Researcher: The target is the copper homeostasis protein cutC homolog from Bacillota.

Target sequence: MILEVCAGSYSDCVNAYRGGATRVELNSALSLGGLTPSVATLRNVKREMSLEVACMVRNRAAGFCYSNREKIVMLEDTKILLENGADAIVFGCLTKNREIDVEFVRKMVTVIHSFNKKAVFHKAIDVCENYTLSIEKLIECHVDRVLTSAQKRTVLEAKEEIKYIIDTYGEKIEILPGGSINIDNVSEIVNYTHTNQIHSSCKDFHQDHTTSYGDISYSYLDDTDNYECVSLIKVKELKKRLDNLKK

Starting minibinder: GLTPRQRRKFRRFMRLIRRARRRRGLSDEQFAMYAQIAYGFAATASDSSNDADDDEMFLALLR

Predicted complex (target, then binder):
Amino acid sequence: MILEVCAGSYSDCVNAYRGGATRVELNSALSLGGLTPSVATLRNVKREMSLEVACMVRNRAAGFCYSNREKIVMLEDTKILLENGADAIVFGCLTKNREIDVEFVRKMVTVIHSFNKKAVFHKAIDVCENYTLSIEKLIECHVDRVLTSAQKRTVLEAKEEIKYIIDTYGEKIEILPGGSINIDNVSEIVNYTHTNQIHSSCKDFHQDHTTSYGDISYSYLDDTDNYECVSLIKVKELKKRLDNLKK
Amino acid sequence: GLTPRQRRKFRRFMRLIRRARRRRGLSDEQFAMYAQIAYGFAATASDSSNDADDDEMFLALLR
Repeated sequence: MILEVCAGSYSDCVNAYRGGATRVELNSALSLGGLTPSVATLRNVKREMSLEVACMVRNRAAGFCYSNREKIVMLEDTKILLENGADAIVFGCLTKNREIDVEFVRKMVTVIHSFNKKAVFHKAIDVCENYTLSIEKLIECHVDRVLTSAQKRTVLEAKEEIKYIIDTYGEKIEILPGGSINIDNVSEIVNYTHTNQIHSSCKDFHQDHTTSYGDISYSYLDDTDNYECVSLIKVKELKKRLDNLKK
Repeated sequence: GLTPRQRRKFRRFMRLIRRARRRRGLSDEQFAMYAQIAYGFAATASDSSNDADDDEMFLALLR
């Protein structure tokens, strides 16, 4: 059983590692859904921790239909992250019609596989026009893993769909369930779907009083001075639960 | 195998790799890696592909 923690910083990776996770998805700007991380963060994590690090490559918030210039940046970031120890690259790219951008996906996979690393397609698949055809396109492009909640808001809501795609496609592409997985629902998800891996945020909050001063605020959490982070306690609890489910 | 269009793109990418080798020096391992990428990029080409965009993407990897 693999626990992948969604991490937004070096400190998040430390908490994921100390809590017993073996893989992180490394991002910046999780408040925007996760963007490309700093290469310096990657270098420090790989130097200091025995973690598998899947690096997000995502230029901007919102949709996944990228211009040629955005695609060039994605390719350059991919090469830089791979050169600096990324174990996998996490990306997504759709056409304007909400279809897998097969030509660009093949180019990304070509680069990632030239470093003998894993190509992961993220939750952009959850807004695709034809979900199962899209999984089949990813398989044809030699994508290694897909992160998905099967077009529902949560994995729990989608447990039947997740079980179906694991049973149908799981020998050809890794299926990574991700979407509001927590201590309260993980046992039901794992027992029903038979997944061997999960993705969870294990969310916590820390306060930084320098977020605001007078009329100036950089708050993004309802005018608080808080920022989101990974909870060591939640990682430990989730890991313990997952270890007990093998029994 | 590659189509005639794809083979022309592959040869074009190989010329770019050889130029980078002369200007910056590439190890034999780097040269082989870029040749593999060049083949993969050329193999994605269709009649609807934009050659100038593809060249720009490939050049970015050589930097």

Modeller: Every structure and binding outcome here is predicted, not measured.

Researcher: What do Q30R, Y39R and E56D do? The binder's Glu56, in helix 3, hydrogen bonds to target Asn68 and rests against Ile72; the other two, in helix 2, make no steady contact.

Modeller: The variant ranks about level with the start, which is kept. Arg30 forms a salt bridge with target Glu83, Arg39 stays unengaged, and the shorter Asp56 only grazes its old partners. Gain and loss may cancel.

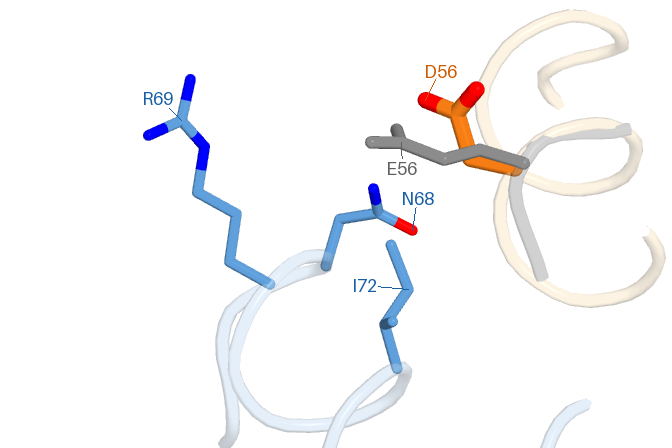
E56D beside target Asn68, Arg69 and Ile72, with the old side chain gray, the new orange and target residues blue. The close-ups each come from a single predicted structure, whose polar contacts are dashed; the text counts only contacts that most of the models share.

Researcher: And I37L, D54Q and L61K? Ile37, in helix 2, touches target Thr110 and Ser114. In helix 3, Asp54 pairs with target Lys107, and Leu61 meets target Leu75, Lys79 and Val111.

Modeller: This ranks far lower, with no reliable placement on the target. Burying a lysine near target Lys79 could be costly, though any of the three may be responsible.

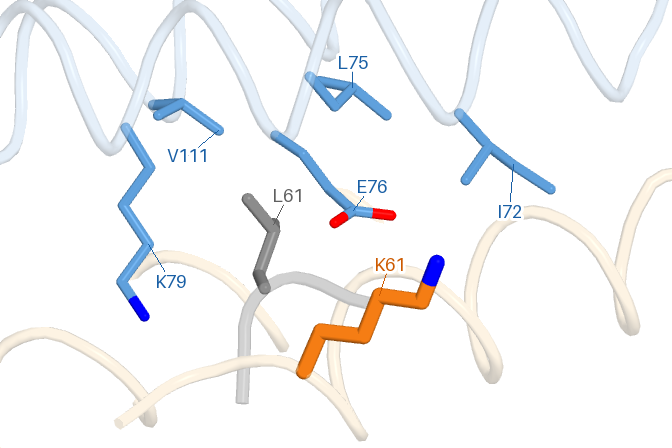
L61K overlaid on the earlier pose, near target Leu75, Lys79 and Val111.

Researcher: What about M33Y, S49K and M57D? Met33 lies against target Phe115, Ser49 hydrogen bonds to target Glu103, and Met57, in helix 3, touches target Lys71 and Leu75.

Modeller: By the model, it is much less likely to bind, and its pose is uncertain. One suspect is a carboxylate against the target's hydrophobic Leu75.

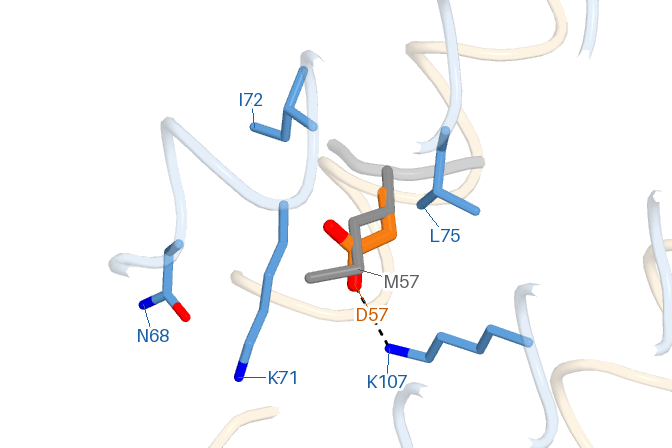
M57D near target Lys71, Leu75 and Lys107.

Researcher: How do S46T, D54T and M57Q fare? Ser46 is an unengaged loop residue. Asp54 pairs with target Lys107 but sits near the target's acidic Glu103, while Met57 offers only packing.

Modeller: They are superior by the score and give the best design so far. Thr54 hydrogen bonds to target Lys107, and Gln57 bonds to target Asn68 and Lys107 while still touching Leu75. Thr46 remains free. Less charge repulsion and added hydrogen bonds probably help, but their shares cannot be separated.

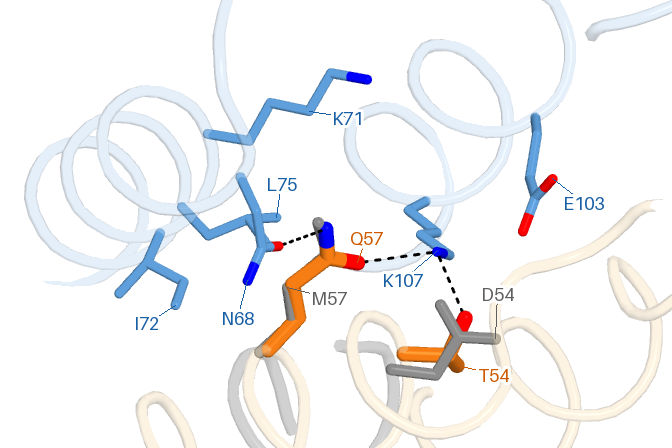
M57Q and D54T with target Asn68, Leu75, Glu103 and Lys107.

Researcher: Building on that, what of Y34F, G40R and F41L in helix 2? Tyr34 hydrogen bonds to target Lys79, Gly40 skims target Thr110, and Phe41 nestles against target Leu75, Lys107 and Val111.

Modeller: They are predicted to destabilize the complex severely, leaving no dependable pose. The missing hydroxyl, crowding at position 40 or loss of the aromatic ring at 41 could each contribute.

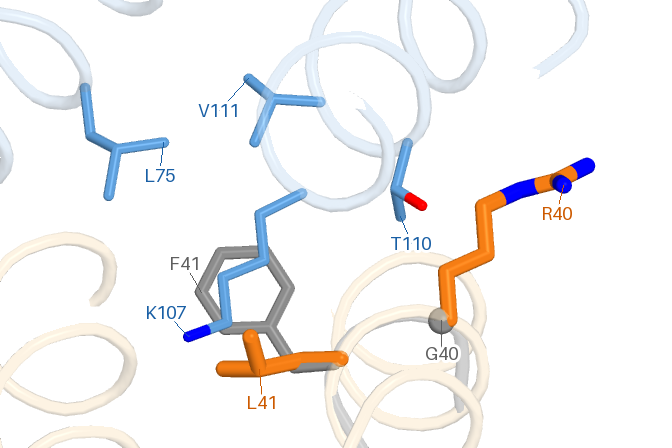
F41L and G40R overlaid on the earlier pose, near target Leu75, Thr110 and Val111.

Researcher: Take Q36R, T44P and Q57M. Gln36 touches target Ser114, Thr44 touches target Glu103, Arg106 and Lys107, and Gln57 links target Asn68 and Lys107.

Modeller: That variant is far inferior by the score. Arg36 bonds to the backbone of target Ser114, but Pro44 loses contact and Met57 packs without glutamine's hydrogen bonds. Those losses may matter, and proline may also distort the end of helix 2.

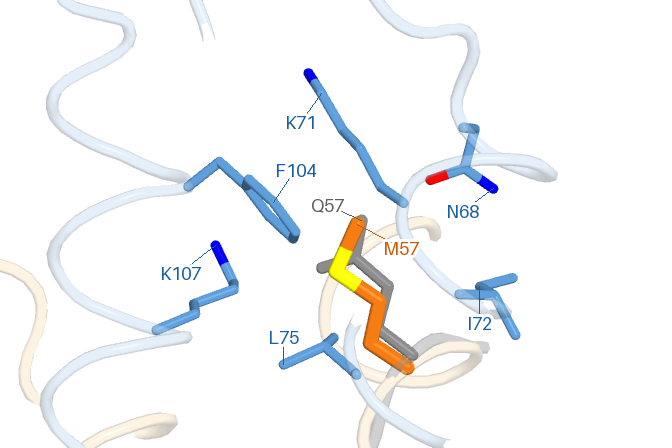
Q57M among target Asn68, Lys71, Leu75 and Lys107.

Researcher: And Y34F, Q57S and A60G? Tyr34 and Gln57 hydrogen bond to the target, and Ala60, in helix 3, rests on target Glu76.

Modeller: Binding becomes much less likely by the model, with no trustworthy arrangement. Serine is probably too short to replace glutamine, glycine can loosen a helix, and phenylalanine lacks tyrosine's hydroxyl.

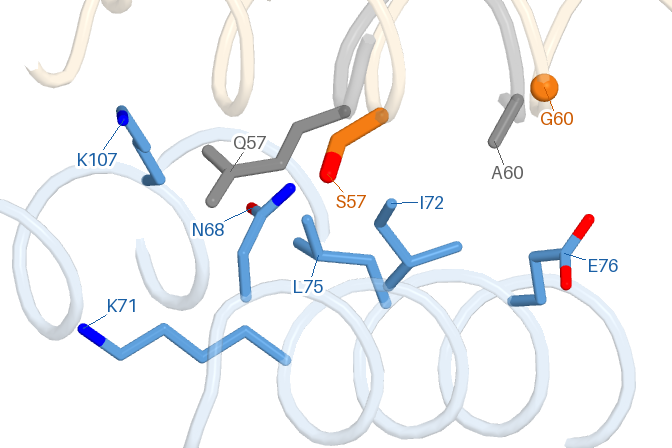
Q57S and A60G overlaid on the earlier pose, near target Asn68, Glu76 and Lys107.

Researcher: What happens with Q30R, T44A and A45S? Gln30 and the loop residue Ala45 have no steady partners, while Thr44 meets target Glu103, Arg106 and Lys107.

Modeller: The variant ranks higher and becomes the best design so far. Arg30 pairs with target Glu83, despite the target's positive Lys79 nearby. Ala44 still touches target Arg106, and Ser45 brushes target Glu103, which gains a hydrogen bond from binder Asn50. Since Q30R also appeared in a level variant, the changes around the loop may contribute, though none is isolated.

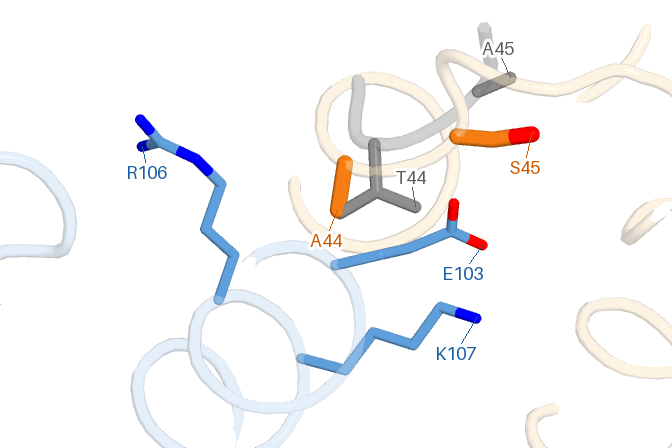
T44A and A45S beside target Glu103, Arg106 and Lys107.

Researcher: From there, what about I17A, A32G and D51P? They sit in helices 1, 2 and 3, none in steady contact with the target.

Modeller: It ranks lower. The new residues make no steady contact either. Binder Ser49 replaces Asn50 in bonding to target Glu103, but the contacts do not clearly explain the drop. A less stable binder fold is possible.

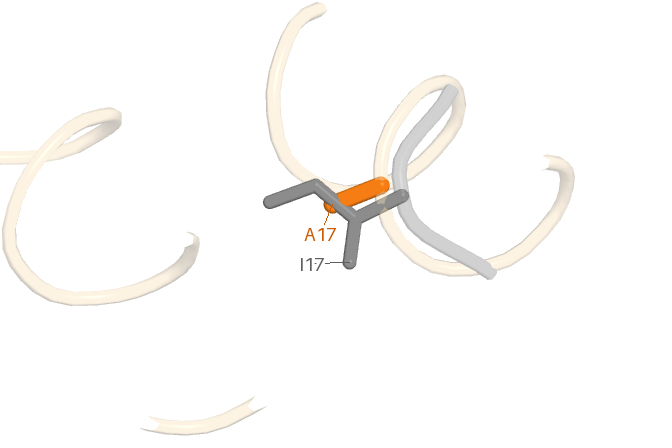
I17A, with no target residue close enough to draw.

Researcher: Consider R30K, F41Y and D53H. Arg30 pairs with target Glu83, Phe41 lies against target Leu75, Lys107 and Val111, and Asp53 hydrogen bonds to target Asn68.

Modeller: Strong destabilization of the complex is predicted, and the binder's position is unresolved. Tyrosine may push a hydroxyl into a hydrophobic patch, or histidine may fail to replace aspartate's bond.

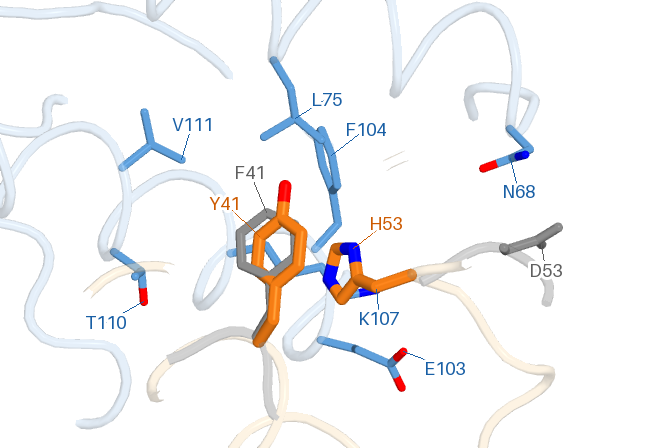
F41Y and D53H overlaid on the earlier pose, near target Asn68, Leu75 and Val111.

Researcher: How about Q36S, A44R and Q57L? Gln36 touches target Ser114, Ala44 touches target Arg106, and Gln57 bonds to target Asn68 and Lys107.

Modeller: By the score, this is greatly inferior. Ser36 only grazes target Thr110, and Arg44 puts a positive charge beside target Arg106. Leu57 lies against target Lys71, Ile72, Leu75 and Lys107 without hydrogen bonding. The extra packing apparently cannot offset repulsion and lost bonds.

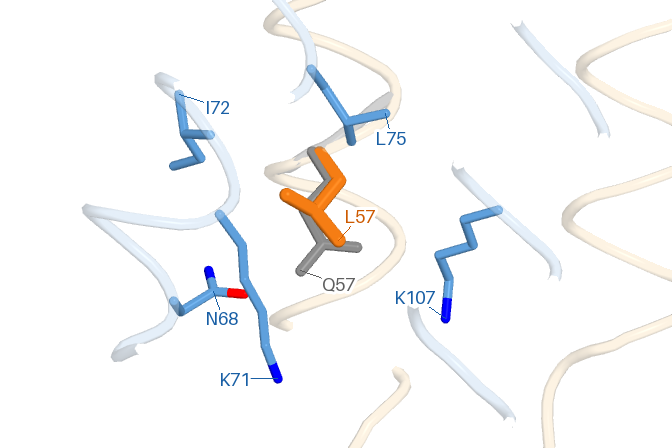
Q57L among target Asn68, Ile72, Leu75 and Lys107.

Researcher: And G40L, E56V and A60K? Gly40 skims target Thr110, Ala60 meets target Glu76, and Glu56 now pairs with target Arg69 besides contacting Asn68 and Ile72.

Modeller: The variant ranks far lower and finds no convincing pose. Valine gives up a salt bridge and a hydrogen bond, and positions 40 and 60 may lack room for large side chains.

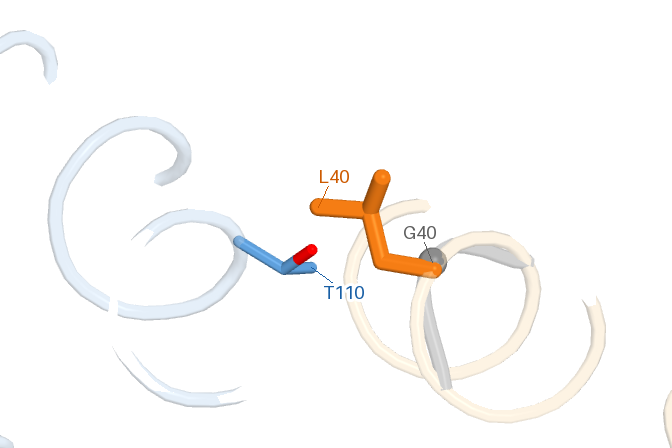
G40L overlaid on the earlier pose, beside target Thr110.

Researcher: What do M33R, D47V and T54R do? Met33 touches target Phe115, the loop's Asp47 brushes target Glu103, and Thr54 now bonds to both Glu103 and Lys107 of the target.

Modeller: The model makes binding far less likely, and the new contacts are uncertain. Arg54 could crowd and repel target Lys107, though the other mutations may share the blame.

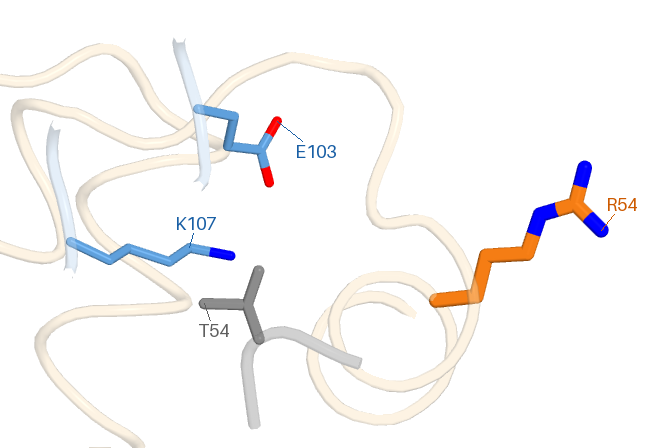
T54R overlaid on the earlier pose, near target Glu103 and Lys107.

Researcher: What of R30K, M33Q and Q36H? These helix 2 residues meet target Glu83, Phe115 and Ser114, respectively.

Modeller: The ranking is essentially unchanged, so the best design so far stays. Lys30 keeps the salt bridge, His36 still touches target Ser114, and Gln33 lies against target Phe115 while bonding to Ser114. This stretch seems to tolerate replacements that preserve its contacts.

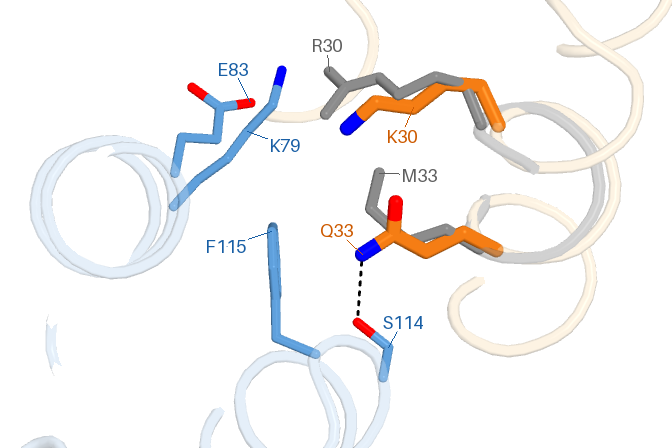
M33Q and R30K with target Lys79, Glu83, Ser114 and Phe115.

Researcher: And A44D, E56V and L61Y? Ala44 touches target Arg106, Glu56 engages target Asn68, Arg69 and Ile72, and Leu61 rests on target Leu75 and Lys79.

Modeller: Together they are predicted to destabilize the complex greatly, with no credible placement. Any attraction between Asp44 and target Arg106 may be outweighed by losing Glu56's polar contacts or by tyrosine's bulk.

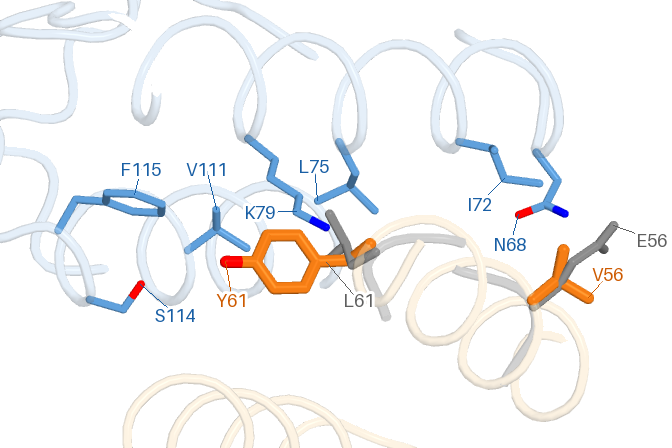
L61Y and E56V near target Asn68, Ile72, Leu75 and Lys79.

Researcher: How do M33L, A44L and A60V fare? The current residues touch target Phe115, Arg106 and Glu76, respectively.

Modeller: They are inferior by the score. Each keeps its partner and adds another, target Ser114, Lys107 and Ile72 in turn. However, binder Tyr34 loses target Lys79, and binder Ile37 loses target Thr110. The added bulk may shift helix 2.

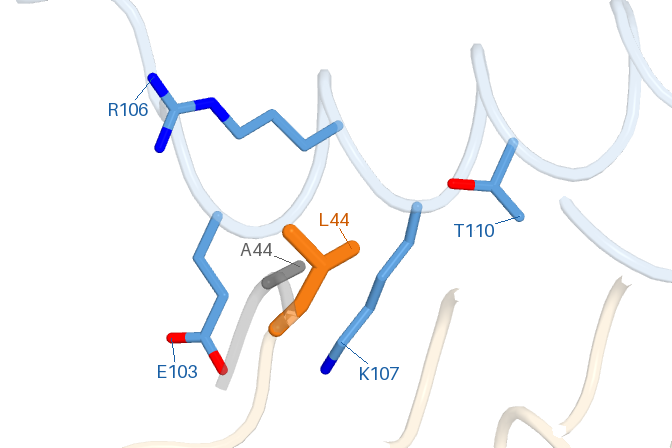
A44L beside target Arg106, Lys107 and Thr110.

Researcher: Which design is best overall?

Modeller: The one combining S46T, D54T and M57Q with Q30R, T44A and A45S. It ranks higher than the start, and its interface is confidently predicted.

Final sequence: GLTPRQRRKFRRFMRLIRRARRRRGLSDERFAMYAQIAYGFAAASTDSSNDADTDEQFLALLR

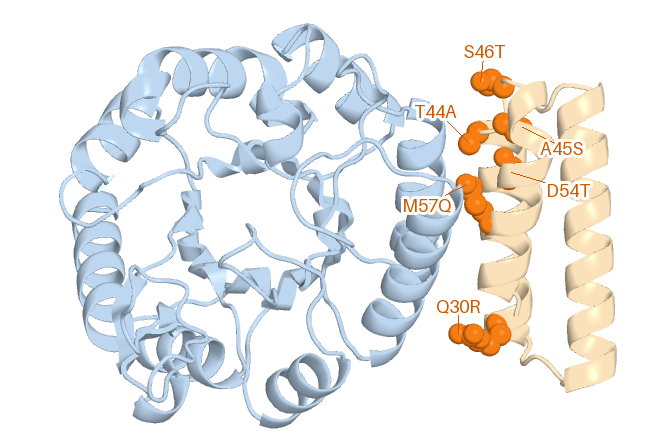
The final complex, with the target pale blue, the binder pale orange and side chains that differ from the start as orange spheres.

Researcher: What does this target want from a binder?

Modeller: The mutations came in groups, so individual preferences are inferences. The predictions favor a hydrophobic center on helices 2 and 3, with binder Ile37, Phe41 and Leu61 covering the patch around target Leu75 and Val111.

Around it they favor neutral hydrogen bonders: Thr54 for target Glu103 and Lys107, Gln57 for target Asn68 and Lys107, and Tyr34 for target Lys79. Acidic residues at binder positions 53 and 56 suit target Asn68 and Arg69, a positive residue at 30 suits target Glu83, and methionine or glutamine at 33 can cover target Phe115.

They also favor staying small, with glycine at 40 and alanine at 44 and 60. They disfavor charge in the hydrophobic center, positive side chains facing target Arg106 or Lys107, new prolines or glycines in helices, and trading hydrogen bonds for extra packing.